# Redesigning a minibinder against a heme-binding protein from Pseudomonadota

Target sequence: MANEQPDYTVIKKDNEFEIRQYTNFLTATVETEGERDEAIGKGFRILFKYISGENKNKESISMTVPVMQKSTGVNKWNVSFVVPKKFNQQNVPQPDNQSVKIINNSNLKVIVITFSGLFSNENIKENEAKIRNYIKEKGLKIEEPAIYAGYNAPWTLWFLKRNEVLFKLIS

Starting binder sequence: QLEVFLRLHEEMDELMKRVAKGDSENAEEEFEKLVKKMEKEFAKAGEGDNPFFKKDMKEMREYFEEMVEFKANQ

Backbone model:
């Protein structure tokens, strides 16, 4: 069964590169500390408890994709789950854990590179370099920092994983 | 071979979703069965000692145990 993901329109596709316009969507977001891979694991565990009933409604919320990660400083990361679109600001279960914030994401237009395999620092660095070269060649304007997205649960064997590096487009 | 792992992973995902909803009946037995199947498939390929596989299986077990414990204390 495929997990829900936020809706988007593909504006342009060029091999592994894609420009997307997302519709508005909510995320459940937590800031965690550590190196990237450690921080995403911490964030995933907190958010998984939220969707599993650690909320004011004691409600099980369907797992979605992707899990997003974005740097907020040295050894600090925002980790986000996409909230299913059946929820809105008025009815989304409120987190019991005060560190978890419900955030509205609007007007998100992105340039994306898709890659498979390990969601490792090395693979991310390699693919980030590729998308930055593409951005430069096409004259695109982006907002820093990169967003990293994983389309599989952390218990997924590495060779089955689908990953992305994204940048928000300014223009 | 890739198809077998995709199927086993679908089963693992479904098991984890069931446990997250509080349905843990026979969950440990089912988890161990899935782990054994994955280990058997890697052993057939001569990859039973692959460090990436060992790491992933350890993480998989940690997540399973944490979720079962979380729901048991709810």
């Amino acid at each position: 069964m495929a997990n829900e993901q936020p809706d988007y329109t593909v504006i342009k596709k060029d091999n592994e590169f894609e420009i997307r316009q997302y519709t508005n969507f909510l995320t459940a977001t937590v800031e965690t500390e550590g190196e990237r891979d450690e921080a995403i694991g911490k964030g995933f565990r907190i958010l998984f408890k939220y969707i599993s009933g650690e909320n004011k409604n004691k409600e099980s919320i369907s797992m979605t994709v992707p899990v997003m990660q974005k740097s907020t400083g040295v050894n600090k990361w925002n980790v986000s789950f996409v909230v299913p679109k059946k929820f809105n600001q008025q009815n989304v279960p409120q987190p019991d854990n005060q560190s978890v914030k419900i955030i509205n994401n609007s007007n998100l237009k992105v340039i994306v590179i898709t890659f498979s395999g390990l969601f490792s620092n090395e693979n991310i660095k390699e693919n980030e370099a590729k998308i930055r070269n593409y951005i430069k060649e096409k004259g695109l304007k982006i907002e820093e920092p990169a967003i990293y997205a994983g389309y599989n649960a952390p218990w997924t064997l590495w060779f089955l994983k689908r990953n992305e590096v994204l940048f928000k487009l300014i223009s | 071979q890739l198809e077998v792992f995709l199927r086993l992973h679908e089963e693992m995902d479904e098991l984890m979703k069931r446990v997250a909803k509080g349905d843990s009946e026979n969950a440990e037995e089912e988890f161990e069965k899935l782990v054994k199947k994955m280990e058997k498939e890697f052993a057939k390929a001569g990859e039973g000692d692959n460090p990436f596989f060992k790491k992933d299986m350890k993480e998989m077990r940690e997540y399973f145990e944490e979720m079962v414990e979380f729901k048991a204390n709810q």

All structures here are predicted, and each outcome comes from comparing computed interfaces, not from measurement.

## Around the target's Leu157 and Arg45

What happens when the binder takes the mutations His9 to Ile and Glu62 to Tyr? His9, in helix 1, hydrogen-bonds to the backbone of target Trp155 and Leu157 and rests against Thr156, Leu157 and Leu160. Glu62, in helix 3, forms a salt bridge with target Arg45.

The prediction is essentially unchanged, so the starting binder remains the best design so far. Ile9 keeps the packing without the hydrogen bonds. Tyr62 hydrogen-bonds to Arg45, while binder Tyr63 stops doing so. New packing by binder Met12, Phe42 and Met60 may offset the missing polar contacts.

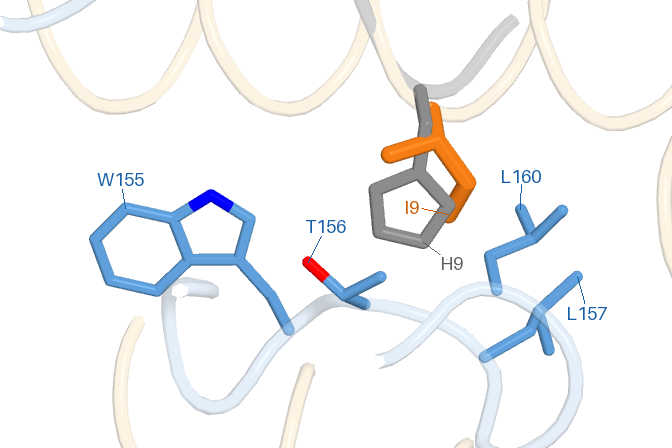
His9 to Ile beside target Trp155, Thr156, Leu157 and Leu160, with the old side chain gray, the new one orange and target residues blue. Here and below, any dashes link polar atoms that lie close in one sampled model; the discussion ignores those that don't recur across predictions.

How does the binder respond to Glu66 to Asp? This helix 3 glutamate lies along target Arg45 and forms a salt bridge with it.

The result is a predicted loss, and Glu66 stays. Asp66 retains the salt bridge but not the packing, and binder Tyr63 loses its hydrogen bond to Arg45. Since the charge is the same, the length of the side chain probably matters too.

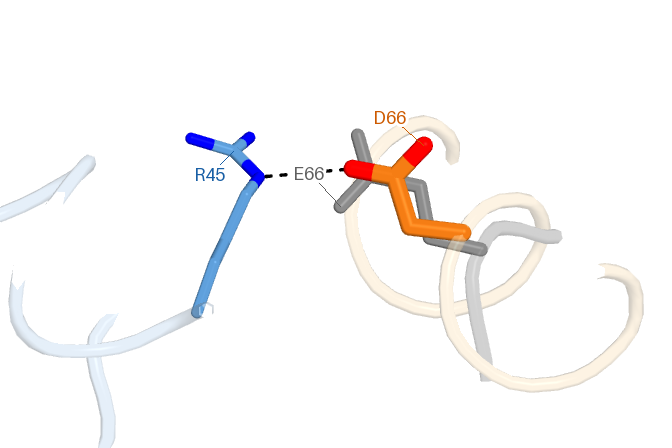
Glu66 to Asp, shown with target Arg45.

What comes of combining Lys21 to Leu, Glu59 to Asp and Gln74 to Lys? All three binder residues only graze the target: Lys21 at Ser60, Glu59 at Pro154, and the terminal Gln74 at Ser52, Gly53 and Glu54.

Together they bring a large predicted loss and are dropped. The new side chains remain marginal. Elsewhere, binder Phe42 gains target Leu157, while the hydrogen bonds from His9 to target Trp155 and from Tyr63 to target Arg45 disappear. These shifts do not readily explain so large an effect.

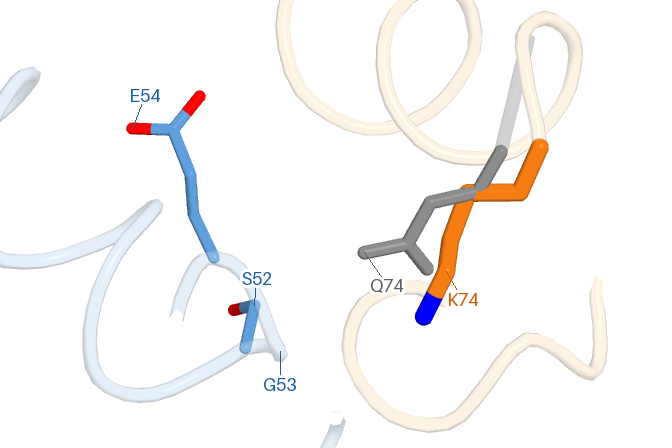
Gln74 to Lys, shown with target Ser52, Gly53 and Glu54.

What does Phe53 to Leu do? In binder helix 3, the phenylalanine ring sits against target Leu157 and Trp158.

This variant shows a predicted loss and is set aside. Leucine hardly reaches either residue, and binder His9 loses its hydrogen bond to the Leu157 backbone, although binder Met60 now meets Leu157. In this setting, the smaller side chain seems to leave the nonpolar patch less well covered.

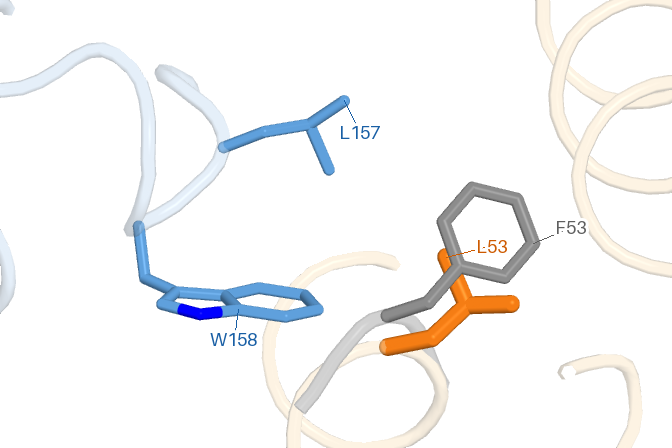
Phe53 to Leu, shown with target Leu157 and Trp158.

How does His9 to Met fare? The binder's histidine supplies two backbone hydrogen bonds as well as packing against target Thr156, Leu157 and Leu160.

A predicted gain makes this the best design so far. Met9 gives up the hydrogen bonds but keeps all three packing partners, and binder Phe42 adds contact with Leu157. A flexible, nonpolar chain may fit this leucine-rich surface better than a polar ring. Isoleucine has the same partners, but its accompanying mutation prevents a direct comparison.

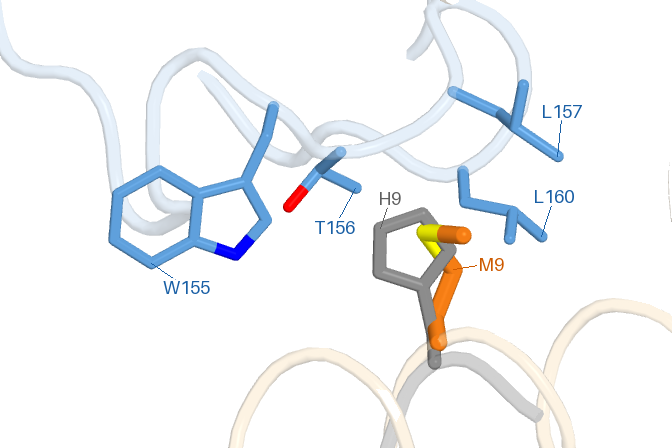
His9 to Met, shown with target Trp155, Thr156, Leu157 and Leu160.

## Beside the target's Trp155 and Leu157

With Met9 in place, what follows from Tyr63 to Arg? This helix 3 tyrosine touches target Phe44, Arg45, Pro154 and Trp155, and hydrogen-bonds to Arg45.

The predicted loss is large, so Tyr63 is retained. Arg63 holds on to Pro154 and Trp155 only, and new contact between binder Glu59 and Pro154 does not compensate. The ring probably bridges two parts of the target, whereas arginine covers less and brings a positive charge near Arg45.

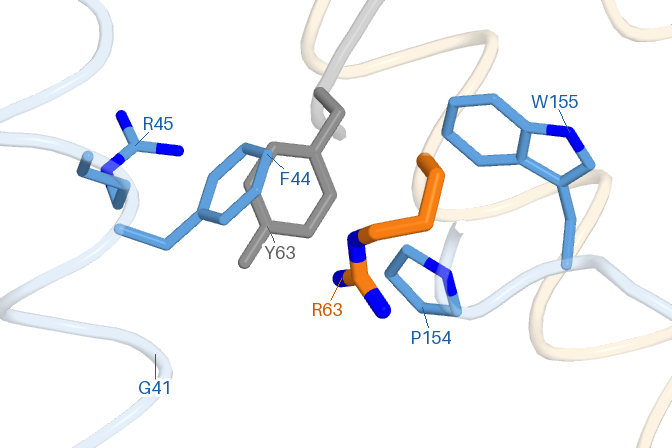
Tyr63 to Arg, shown with target Gly41, Phe44, Arg45, Pro154 and Trp155.

What is the effect of Met38 to Asp? Met38, in binder helix 2, makes only glancing contact with target Leu157.

The mutation causes a large predicted loss and is discarded. Asp38 is just as peripheral. Binder Glu66 gains a salt bridge to target Lys49, and Tyr63 loses its hydrogen bond to target Arg45. The contacts explain little, but a charge in nonpolar surroundings could disturb how the binder's helices pack.

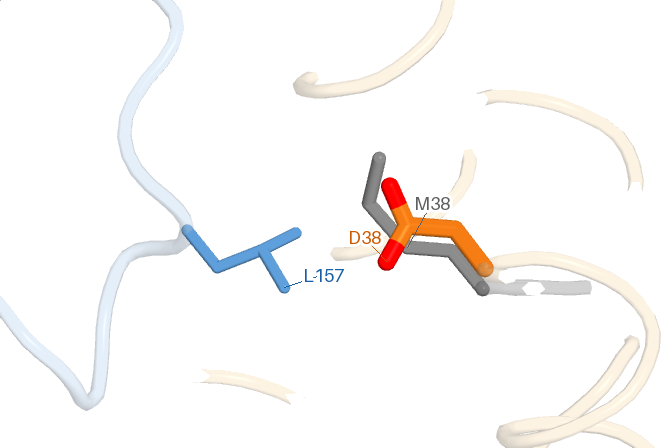
Met38 to Asp, shown with target Leu157.

Where does Met60 to Arg lead? The methionine, in binder helix 3, lies against target Trp155.

It leads to a large predicted loss, and Met60 stays. The variant cannot be placed reliably on the target, so its contacts are unknown. Arginine can stack on tryptophan, but here it may be forced to bury its charge in a spot suited to a neutral side chain.

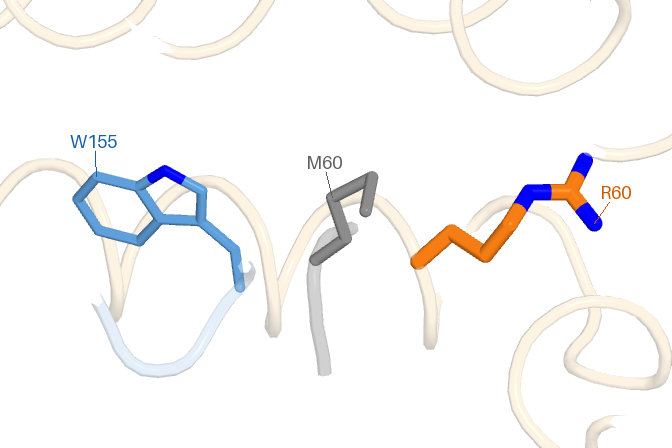
Met60 to Arg beside target Trp155, with the variant laid onto the earlier design's pose.

## Along the target's Trp158 and Phe159

What happens when Phe52 to Gln accompanies Phe53 to Leu? Binder Phe52 touches target Leu118 and Trp158, while Phe53 touches Leu157 and Trp158.

The pair yields a predicted gain and joins Met9 in the best design so far. Gln52 keeps both partners, and Leu53 again only brushes the target. Binder Met60 gains target Leu157, and Phe70 loses target Glu54. Leu53 alone gives a predicted loss in the His9 background, so its effect may depend on its neighbors. Glutamine might suit a partly exposed site, but no variant tests it alone.

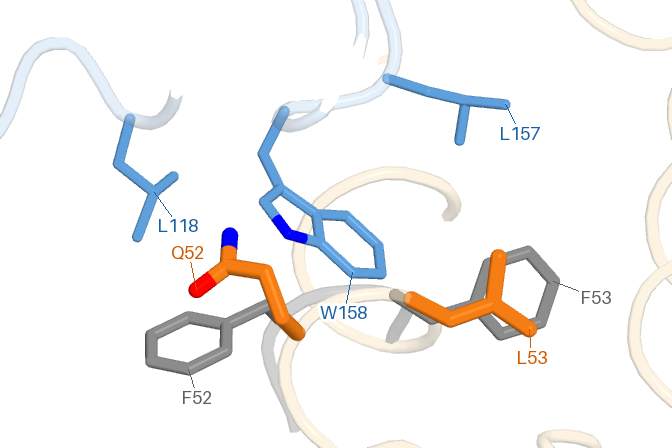
Phe52 to Gln and Phe53 to Leu, shown with target Leu118, Leu157 and Trp158.

How do Phe5 to Tyr, Leu53 to Val and Glu59 to Tyr work together? Phe5, in binder helix 1, rests on target Leu157 and Phe159. Leu53 skims target Leu157 and Trp158, and Glu59 skims target Pro154.

They produce a predicted loss, and none is kept. Tyr5 preserves its partners, Val53 packs against Trp158, and Tyr59 remains marginal. Binder Phe42 and Asn50 both lose contact with Trp158, so poorer coverage of that ring may be the cause.

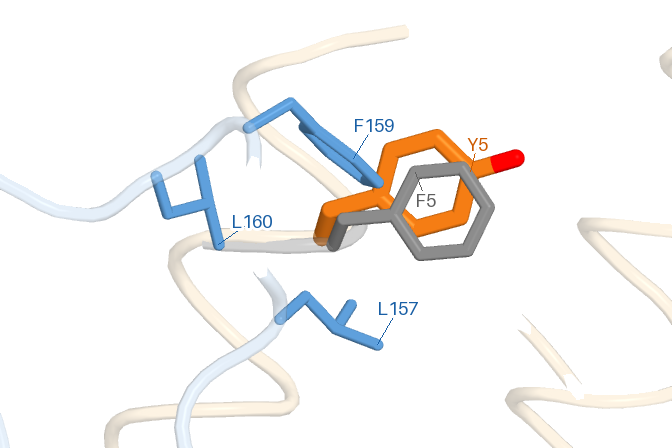
Phe5 to Tyr, shown with target Leu157, Phe159 and Leu160.

What about Phe5 to Asn, Leu6 to Ile and Phe42 to Leu? Binder Phe5 contacts target Leu157 and Phe159, and Leu6 contacts Leu160. Phe42, from helix 2, spans Leu157, Trp158 and Phe159.

The outcome is a predicted loss, leaving the best design so far as it is. Ile6 still meets Leu160, but Asn5 and binder Met60 lose Leu157. Leu42 loses Trp158, which binder Leu53 picks up. Removing two rings plausibly thins the nonpolar packing, though the individual effects cannot be separated.

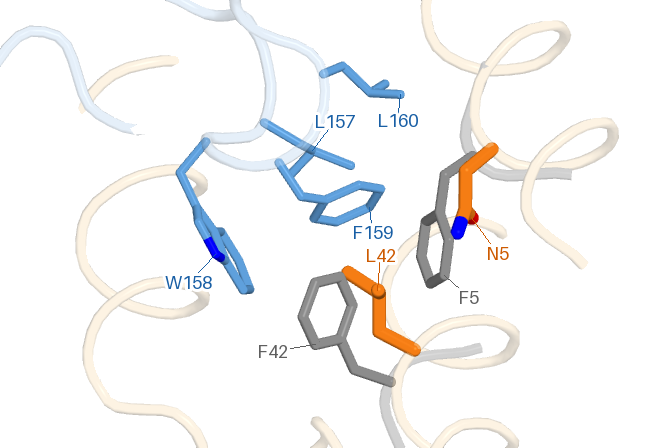
Phe42 to Leu and Phe5 to Asn, shown with target Leu157, Trp158, Phe159 and Leu160.

## From the target's Phe48 helix to Leu160

What results from Glu59 to Thr, Met67 to Phe and Phe70 to Trp? Along binder helix 3, Glu59 grazes target Pro154, Met67 lies on target Phe48, and Phe70 lies on target Lys49.

The three deliver a predicted gain and are carried into the best design so far. Thr59 stays peripheral. Phe67 reaches target Trp155 as well as Phe48, while Trp70 covers target Lys49, Ser52 and Glu54 and hydrogen-bonds to Glu54. Binder Lys71 loses its hydrogen bond to the Ser52 backbone. The broader aromatic coverage is a likely reason, but the credit belongs to the set.

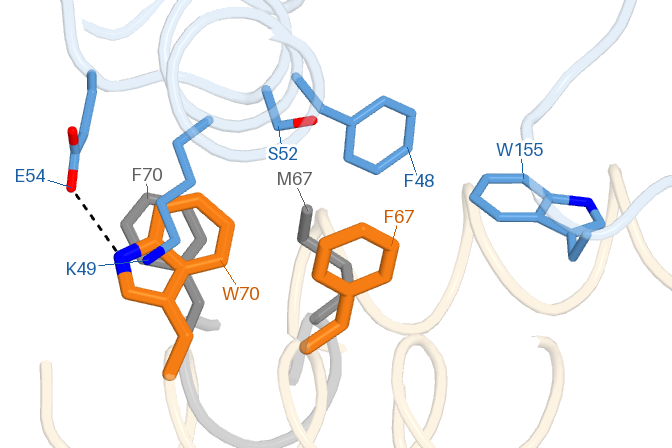
Phe70 to Trp and Met67 to Phe, shown with target Phe48, Lys49, Ser52, Glu54 and Trp155.

How does this design take Glu66 to Lys, Phe67 to Tyr and Gln74 to Glu? Binder Glu66 now forms salt bridges with target Arg45 and Lys49. Phe67 contacts target Phe48 and Trp155, and Gln74 lightly touches target Glu54.

A large predicted loss rules out the combination. Lys66 forms neither salt bridge, Tyr67 keeps its partners, and Glu74 has no lasting contact. Binder Tyr63 also loses target Phe44, and Trp70 loses Glu54. Charge repulsion may contribute, with Lys66 near two positive residues and Glu74 near a negative one.

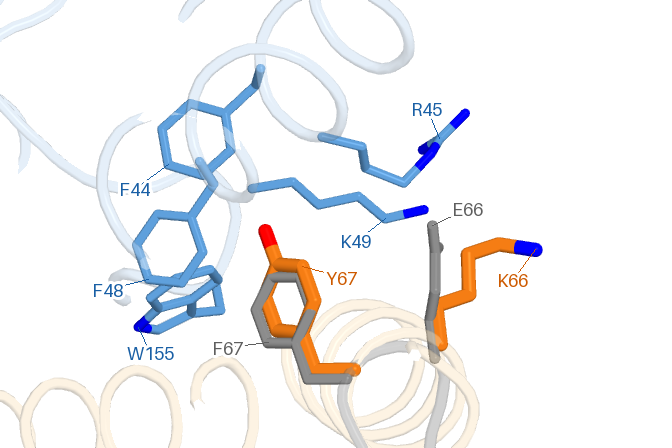
Phe67 to Tyr and Glu66 to Lys, shown with target Phe44, Arg45, Phe48, Lys49 and Trp155.

What does Leu6 to Glu change? This leucine in binder helix 1 leans on target Leu160.

There is no clear predicted gain or loss, and Leu6 remains. Glu6 still packs against Leu160, although binder Met38 slips off target Leu157. The site is probably exposed enough for glutamate to offer its carbon chain while leaving its charge in water.

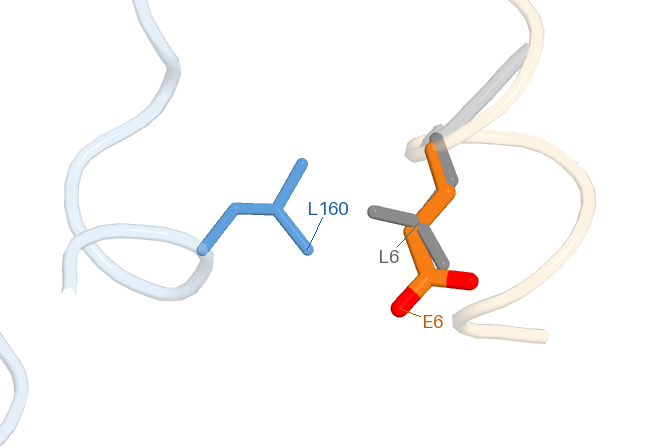
Leu6 to Glu, shown with target Leu160.

What follows from Phe42 to Asn, Asp56 to Arg and Phe67 to Trp? Binder Phe42 covers target Leu157, Trp158 and Phe159. Asp56 touches Leu157 and hydrogen-bonds to the Trp158 backbone, and Phe67 meets target Phe48 and Trp155.

The variant suffers a large predicted loss and is not kept. No dependable binding arrangement emerges. Asparagine removes a nonpolar ring, arginine cannot accept a hydrogen bond through its side chain as aspartate can, and tryptophan needs more room. Any of these could be responsible.

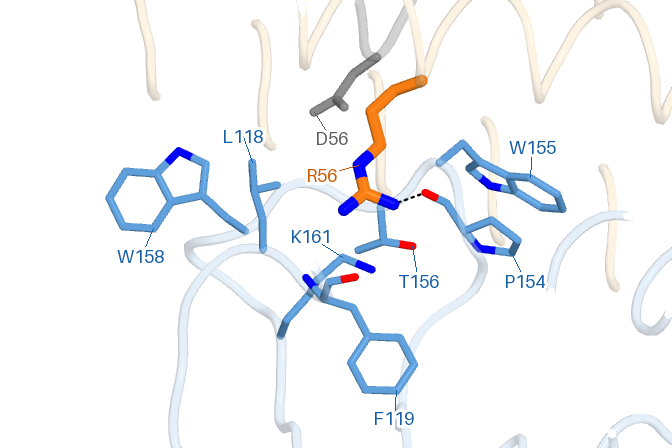
Asp56 to Arg, shown with target residues including Leu118, Pro154, Trp155, Thr156 and Trp158.

What is the combined effect of Tyr63 to Arg, Glu66 to Leu and Phe67 to Leu? Between them, these binder residues touch target Phe44, Phe48, Pro154 and Trp155, and make polar contacts with target Arg45 and Lys49.

Here the predicted loss is large, and the mutations are dropped. The model finds no trustworthy placement. Arg63 is already costly alone in an earlier background, and removing the acid and a second ring probably adds to the damage.

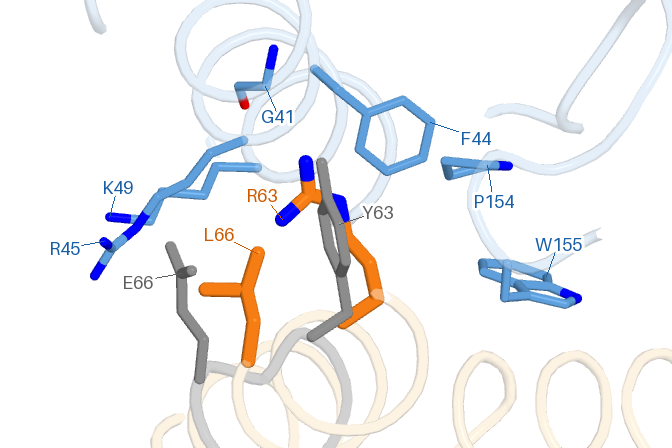
Tyr63 to Arg and Glu66 to Leu, shown with target Gly41, Phe44, Arg45, Lys49, Pro154 and Trp155.

## The whole interface

The best design overall carries His9 to Met, Phe52 to Gln, Phe53 to Leu, Glu59 to Thr, Met67 to Phe and Phe70 to Trp. It shows a large predicted gain over the start, and its interface is modelled with confidence.

Final binder sequence: QLEVFLRLMEEMDELMKRVAKGDSENAEEEFEKLVKKMEKEFAKAGEGDNPQLKKDMKTMREYFEEFVEWKANQ

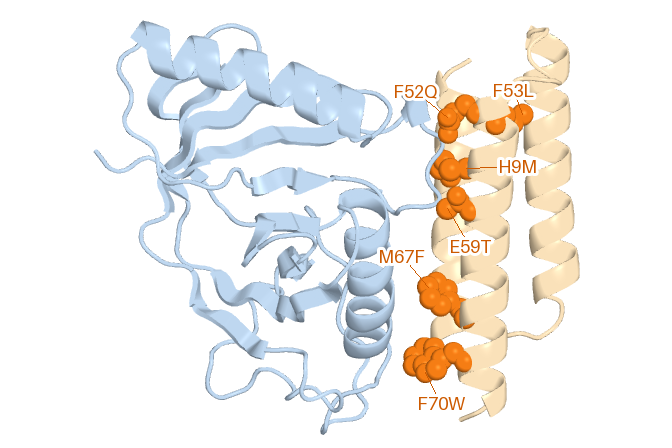
The final complex, with the target pale blue, the binder pale orange and side chains that differ from the start as orange spheres.

The predictions favor mainly nonpolar coverage of the target from Trp155 to Leu160. The binder supplies it with methionines at 9 and 60 and phenylalanines at 5 and 42, while Asp13 hydrogen-bonds to target Trp155 and Asp56 to the Trp158 backbone. Binder position 6 tolerates glutamate, and Gln52 with Leu53 is favored as a pair.

Against the target's Phe44 to Glu54 region, the predictions favor aromatic residues and an acid with enough reach. Binder Tyr63 links target Phe44 and Arg45 with Pro154 and Trp155, and Glu66 pairs with Arg45 and Lys49. Phe67 and Trp70, introduced together with Thr59, extend the coverage.

The predictions argue against arginine at binder positions 60 and 63 and aspartate at 38 and 66. With less certainty, because they appear only in combinations, they also discourage removing the rings at 5 and 42 or placing a positive charge at 56 or 66.